Interviewer: The target is vanillic acid non-oxidative decarboxylation protein from Bacillaceae: MWYKNKVAWCPICNQGWVEIFKDKKTNILFVCCDECESLWEHPDLIKEVGIATSTFDFDYEIVVPSEEEIKNRGWDKYIIND

The starting design is a 70-residue minibinder: HDSPKVRELKRRIADTIRNMEAATRDYNARAADGSLSPEAREKLLREYQVVMAANTRILVRLILELRANQ

Here is the predicted structure of the unmutated complex.
Amino acid sequence: MWYKNKVAWCPICNQGWVEIFKDKKTNILFVCCDECESLWEHPDLIKEVGIATSTFDFDYEIVVPSEEEIKNRGWDKYIIND
Amino acid sequence: HDSPKVRELKRRIADTIRNMEAATRDYNARAADGSLSPEAREKLLREYQVVMAANTRILVRLILELRANQ
């Protein structure tokens, strides 16, 4: 599948998937749109468009987290499967 | 004649512009509500600004990519 760890269609740009990522520098998980790079700290916050930030607001080192990392955070329940 | 890539870029540009126009119409309609609290007005503006900034980023990228392919 081209898109990994999809949790929502982006409500801001309506052109991309919001996916789970990790900042390698801090090990903190977040969610981010693959098109507009709008960013939320938790999947539940995606509906709150006004609190979205951007990957340009901070010096992120973005990587894809492992399945174990996602499960340990309890975010596996948000993943949309095809 | 436009290539498949150029056609797709033009389609995405049009969609982005329509999304921005719809967001502006929605903002103007909601902002006209005289009963909004100051807090509700600020929230509405922030949401609009976030939507417009994100769509502008996509639009600029698409326009530059279109120019590179013509």

Where do they meet?

Designer: Mostly at the target's loops. On binder helix 1, R12 and T16 hydrogen-bond to target Q15, R12 forms a salt bridge with E35, and N19 bonds to the backbone of C13. On helix 2, N55, R57 and R61 bond to the target backbone at I12, C36 and E35 respectively, while V50, A54 and I58 supply nonpolar contacts. All structures and binding effects here are computed, and none has been tested by experiment.

Interviewer: Is V50W expected to increase the binder's affinity for the target?

Designer: No, a decrease is expected. Binder V50 rests against G50, in a target helix, and with tryptophan the binder has no reliable placement. Glycine lets a neighbor come close to the backbone, so there may be too little room for an indole ring.

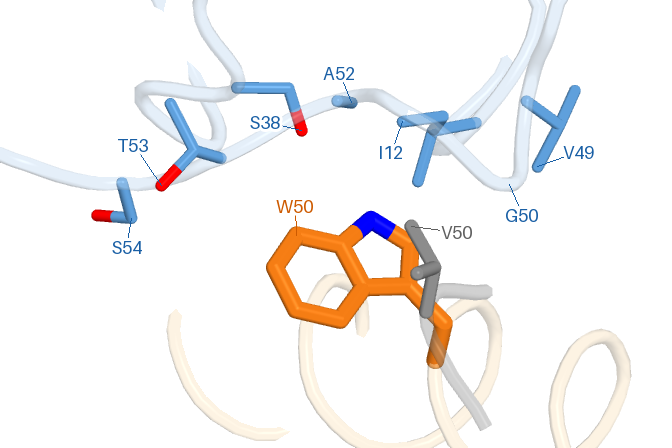
V50W near target I12, V49 and G50, with the old side chain gray, the new one orange and target residues blue. Only one of the repeated predictions is pictured each time, with dashes for its possible hydrogen bonds; the text follows the consensus of the predictions, so the two can differ.

Interviewer: Could R12Y/N19E give the binder a tighter hold?

Designer: No, a much looser hold is predicted, and how the candidate would dock is unclear. Tyrosine cannot reproduce R12's salt bridge to target E35, and glutamate lacks the amide hydrogens with which N19 can bond to the target backbone. Either loss could be responsible.

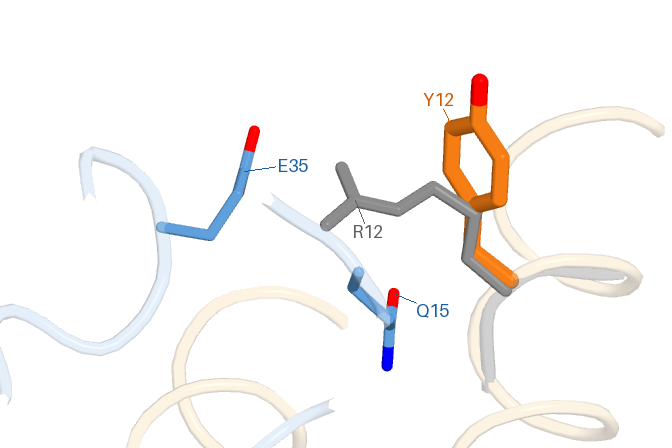
R12Y laid onto the earlier design's pose, beside target Q15 and E35.

Interviewer: So if I introduce V51S/I58P, does binding go down?

Designer: Yes, predicted binding drops sharply, with no dependable bound arrangement. Binder V51 only grazes target I12, but I58 sits against C13, E35 and C36. Proline probably disturbs both that packing and helix 2 itself, although serine's share cannot be separated out.

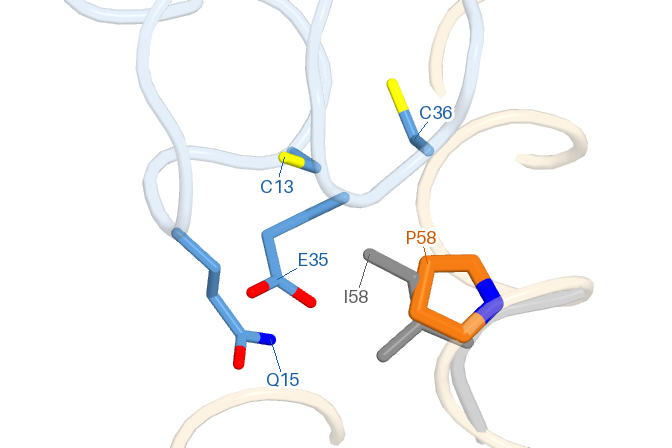
I58P superimposed on the earlier design's pose, with target C13, E35 and C36.

Interviewer: Is V50E expected to raise affinity?

Designer: No, a large decrease is expected. Valine's contact with target G50 gives way to an uncertain complex. Burying a charge there is probably costly, and together with the tryptophan result, this suggests a preference for a compact nonpolar side chain.

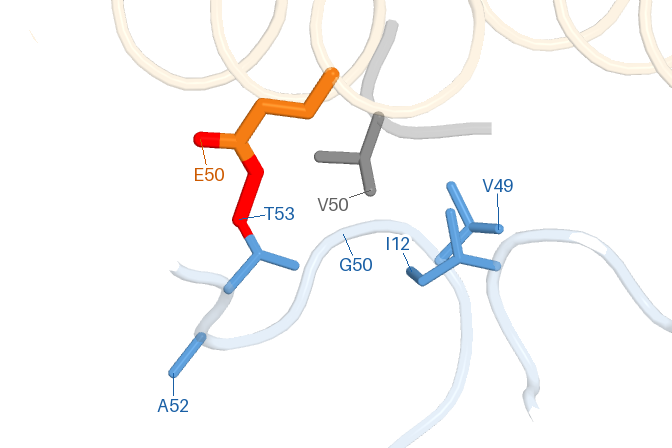
V50E with target I12, V49, G50 and A52.

Interviewer: Could H1N tighten the hold?

Designer: No, the modeled hold stays similar. This position lies in a loop at the binder's tip, where neither histidine nor asparagine keeps any contact with the target. H1 stays.

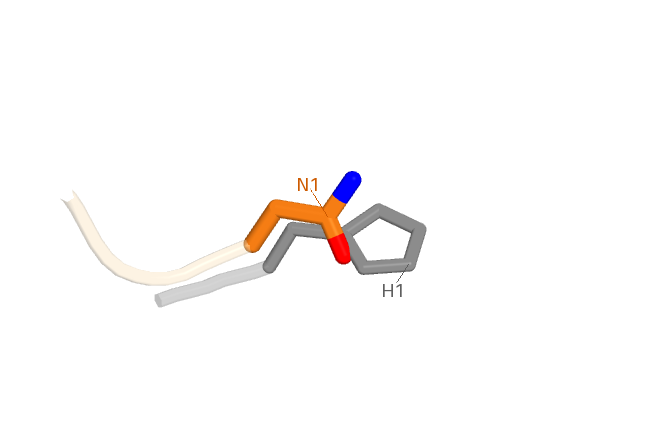
H1N, with no target residue near enough to be drawn.

Interviewer: If I introduce R12L/V51L, does binding go down?

Designer: Yes, it falls steeply in the prediction, and the binder's placement becomes unreliable. Leucine can make neither of R12's polar links to target Q15 and E35. Both candidates lacking R12 fare badly, which suggests it matters, but each carries a second replacement, here a larger side chain near target I12.

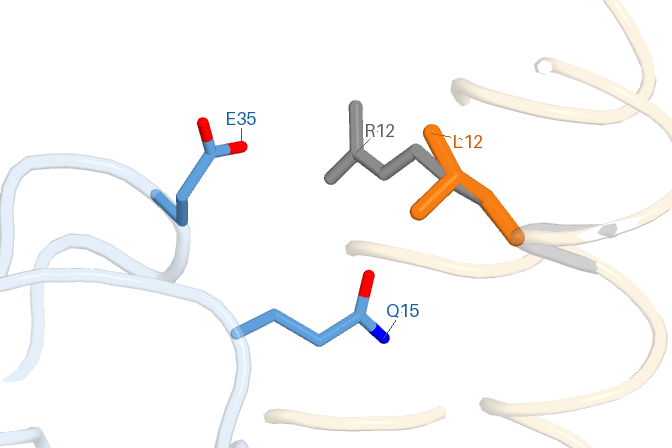
R12L overlaid on the earlier design's pose, next to target Q15 and E35.

Interviewer: Should we expect higher affinity from T16R/N55A?

Designer: No, lower affinity is expected. Binder T16 bonds to target Q15, and N55 to the backbone of I12. Alanine has no side-chain group for such a bond, and arginine may be too long for its spot, but there is no trustworthy complex to confirm either idea. The starting sequence remains the best design so far.

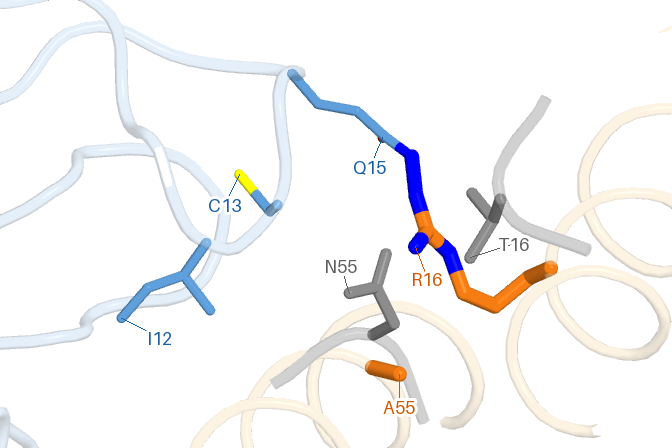
T16R/N55A with target I12, C13 and Q15.

Interviewer: Could A54G/N55Y give a tighter hold?

Designer: Yes, a tighter hold is predicted, making this the best design so far. Where N55 bonds to the backbone of target I12, Y55 bonds to that of C13 and also lies against that residue. Binder A54's packing on target C36 dwindles to light contact between G54 and target I12 and C36.

Elsewhere, binder R57 gains a hydrogen bond to target S38, N19 switches from the C13 backbone to Q15, and R12 loses its bond to Q15. Perhaps the ring covers more of the loop while glycine lets the helix settle, but neither replacement can be credited alone.

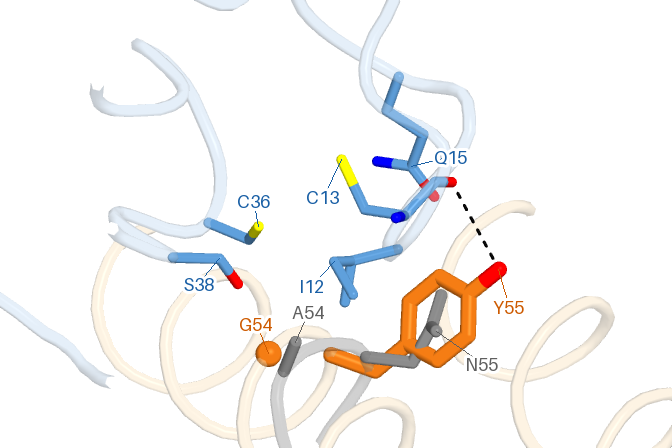
A54G/N55Y among target I12, C13, Q15, C36 and S38.

Interviewer: If I add T16I/E47H to that design, does binding go down?

Designer: Yes, computed binding drops a long way, and no clear docking emerges. Isoleucine removes the hydroxyl that T16 offers target Q15, while histidine changes the shape and charge of binder E47, which leans on target V49 from helix 2. The damage could come from either position.

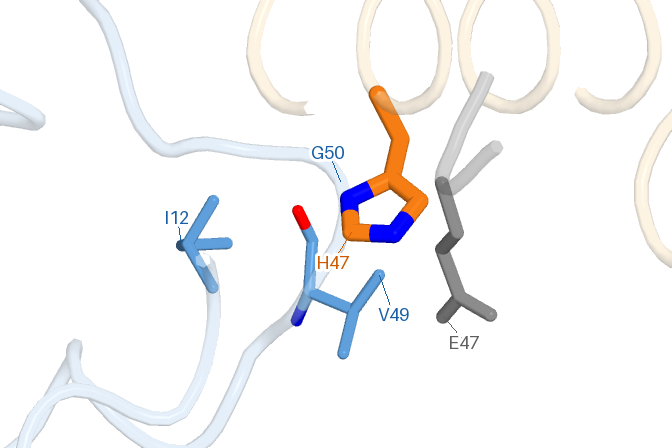
E47H near target I12, V49 and G50.

Interviewer: Is T16Q expected to increase affinity?

Designer: Yes, an increase is expected, and Q16 is carried forward. Like threonine, it hydrogen-bonds to target Q15, and its longer reach may allow better geometry. Meanwhile, binder N19 loses its bond to Q15, and Y55 its bond to the C13 backbone. The contacts therefore don't fully explain the gain, but those bonds appear dispensable.

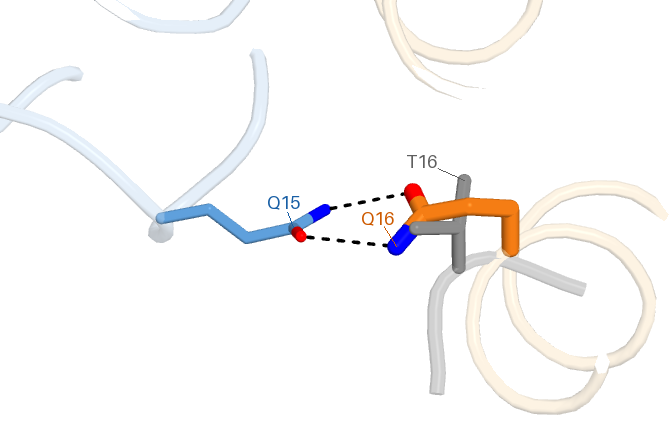
T16Q beside target Q15.

Interviewer: Could G54W/R57T strengthen the binder's grip?

Designer: No, the predicted grip is far looser, with no settled placement. Binder G54 lies close to target I12 and C36, where tryptophan may not fit. Threonine is probably too short to replace R57, which bonds to target S38 and the C36 backbone and rests on target S54 and F56. Crowding and lost contacts could both contribute.

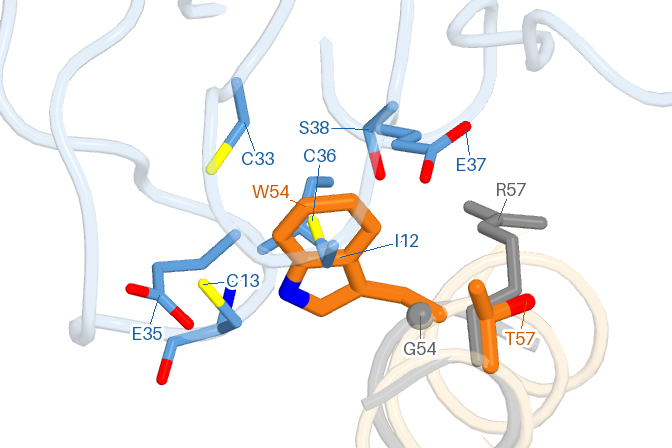
G54W/R57T laid onto the earlier design's pose, with target I12, C13, C36 and S38.

Interviewer: So if I introduce A53G, does binding go down?

Designer: No, it is predicted to go up, and G53 joins the best design so far. Neither alanine nor glycine keeps contact with the target from this helix 2 position, so the contacts offer no explanation. Glycine usually destabilizes a helix, so I wouldn't generalize from it.

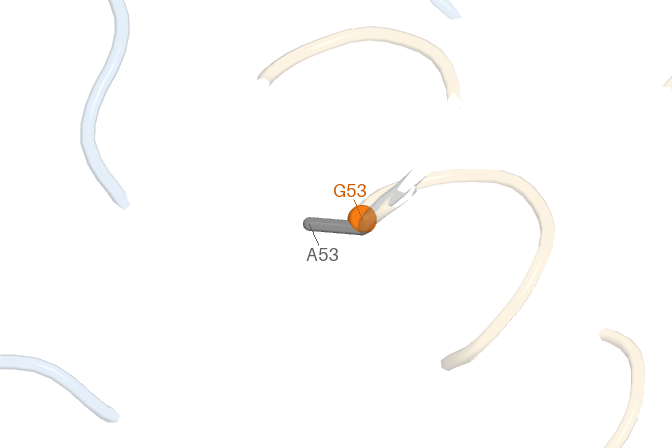
A53G, with no target residue within drawing range.

Interviewer: Is L64Q expected to improve affinity?

Designer: No, essentially no change is expected. This position is toward the end of binder helix 2, and neither side chain engages the target steadily, which may be why polarity makes little difference. L64 is kept.

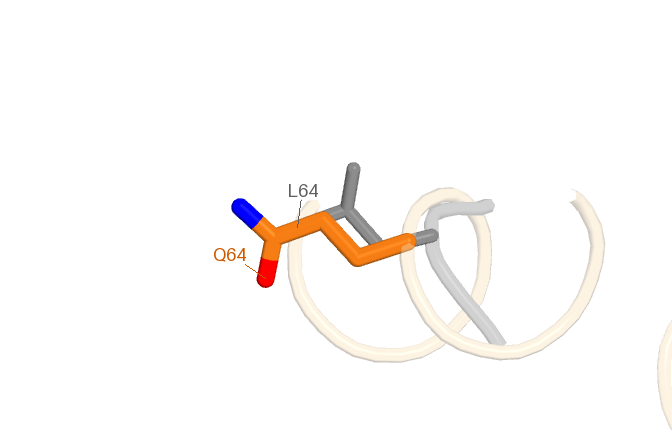
L64Q, with no target residue close enough to show.

Interviewer: Could R61Y give a tighter hold?

Designer: No, a far looser one is predicted. Binder R61 holds target E35 through both a backbone hydrogen bond and a salt bridge, whereas the tyrosine candidate cannot be placed with confidence. As this replacement comes alone, it is good evidence that a long, positive side chain suits this acidic spot.

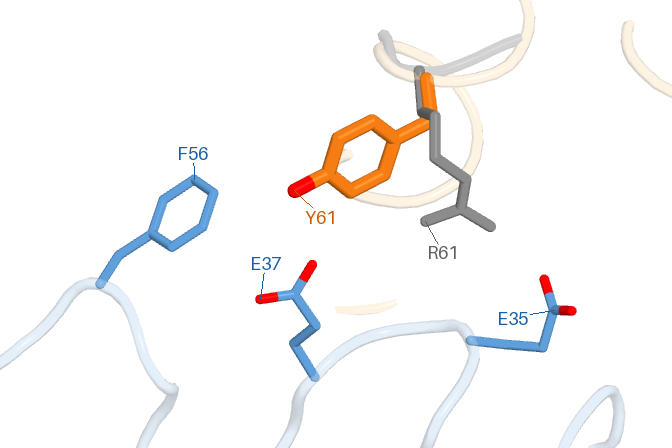
R61Y superimposed on the earlier design's pose, near target E35, E37 and F56.

Interviewer: If I introduce E47H/Y55L, does binding fall?

Designer: Yes, modeled binding falls heavily, leaving the bound arrangement in doubt. The pair alters binder E47's contact with target V49 and removes the ring lying against target C13. E47H now appears in two poor candidates, but never alone, so losing tyrosine may matter as well.

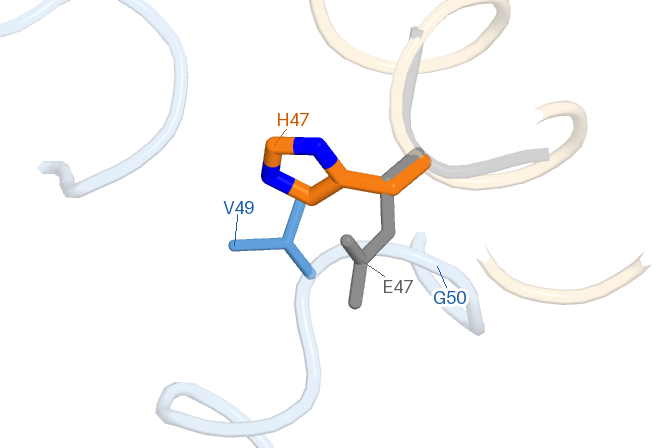
E47H overlaid on the earlier design's pose, beside target V49 and G50.

Interviewer: Is I58A expected to increase affinity?

Designer: No, a large decrease is expected. Binder I58 fills the space against target C13, E35 and C36, and with alanine no convincing complex forms. Alanine is comfortable in helices, so lost packing is the likely cause. That suggests the earlier proline costs more than helix regularity.

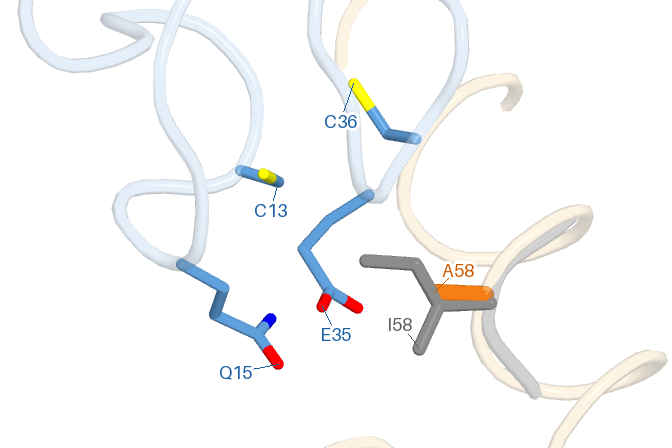
I58A laid onto the earlier design's pose, with target C13, Q15, E35 and C36.

Interviewer: Could R57K tighten the hold?

Designer: No, the predicted hold is looser. Lysine still touches target F56, lies against C36 and E37, and gains a salt bridge to E37 and a hydrogen bond to target T55. But it gives up arginine's bonds to the C36 backbone and S38, along with the contact at target S54. Arginine's flat, branched tip seems to offer something that charge alone does not.

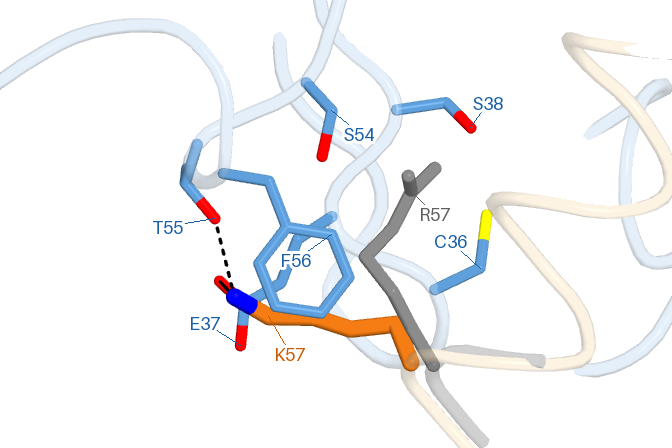
R57K among target C36, E37, S38, S54, T55 and F56.

Interviewer: So if I introduce E47T/V51A, does binding go down?

Designer: Yes, a steep drop is predicted, and the binder's position becomes uncertain. Binder E47 rests on target V49, while V51 brushes I12 and V49. Shortening both may leave that nonpolar patch uncovered, though their separate effects are unknown.

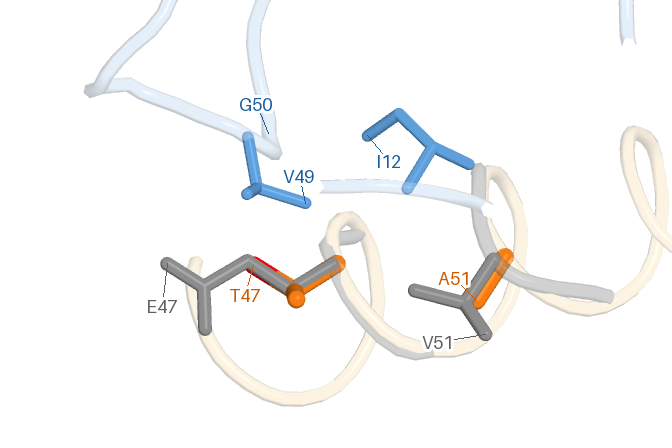
E47T/V51A superimposed on the earlier design's pose, with target I12, V49 and G50.

Interviewer: Which design comes out best overall?

Designer: The one carrying T16Q/A53G/A54G/N55Y, with a confidently modeled interface and far better predicted binding than the start: HDSPKVRELKRRIADQIRNMEAATRDYNARAADGSLSPEAREKLLREYQVVMGGYTRILVRLILELRANQ

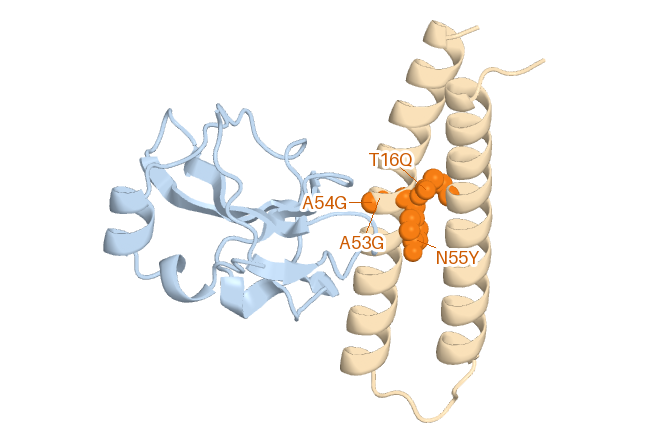
The whole final complex, with the target pale blue, the binder pale orange and side chains that differ from the start as orange spheres.

Interviewer: What does this target want from a binder?

Designer: The predictions favor nonpolar packing flanked by arginines along binder helix 2. Single replacements support a compact V50 against target I12 and G50, a bulky I58 against C13, E35 and C36, R57 bonding to S38 and the C36 backbone, and R61 pairing with E35. On helix 1, they favor glutamine over threonine at position 16, facing target Q15.

Paired replacements give less direct support for binder R12 near target E35, E47 against target V49, and G54 together with an aromatic Y55 beside target C13. Binder G53 is favored too, for unclear reasons.

The predictions argue against great bulk or negative charge at binder position 50, shrinking I58, and exchanging the interface arginines, even for lysine at 57. Proline at 58 and tryptophan at 54 also look best avoided, though each appears only alongside another replacement.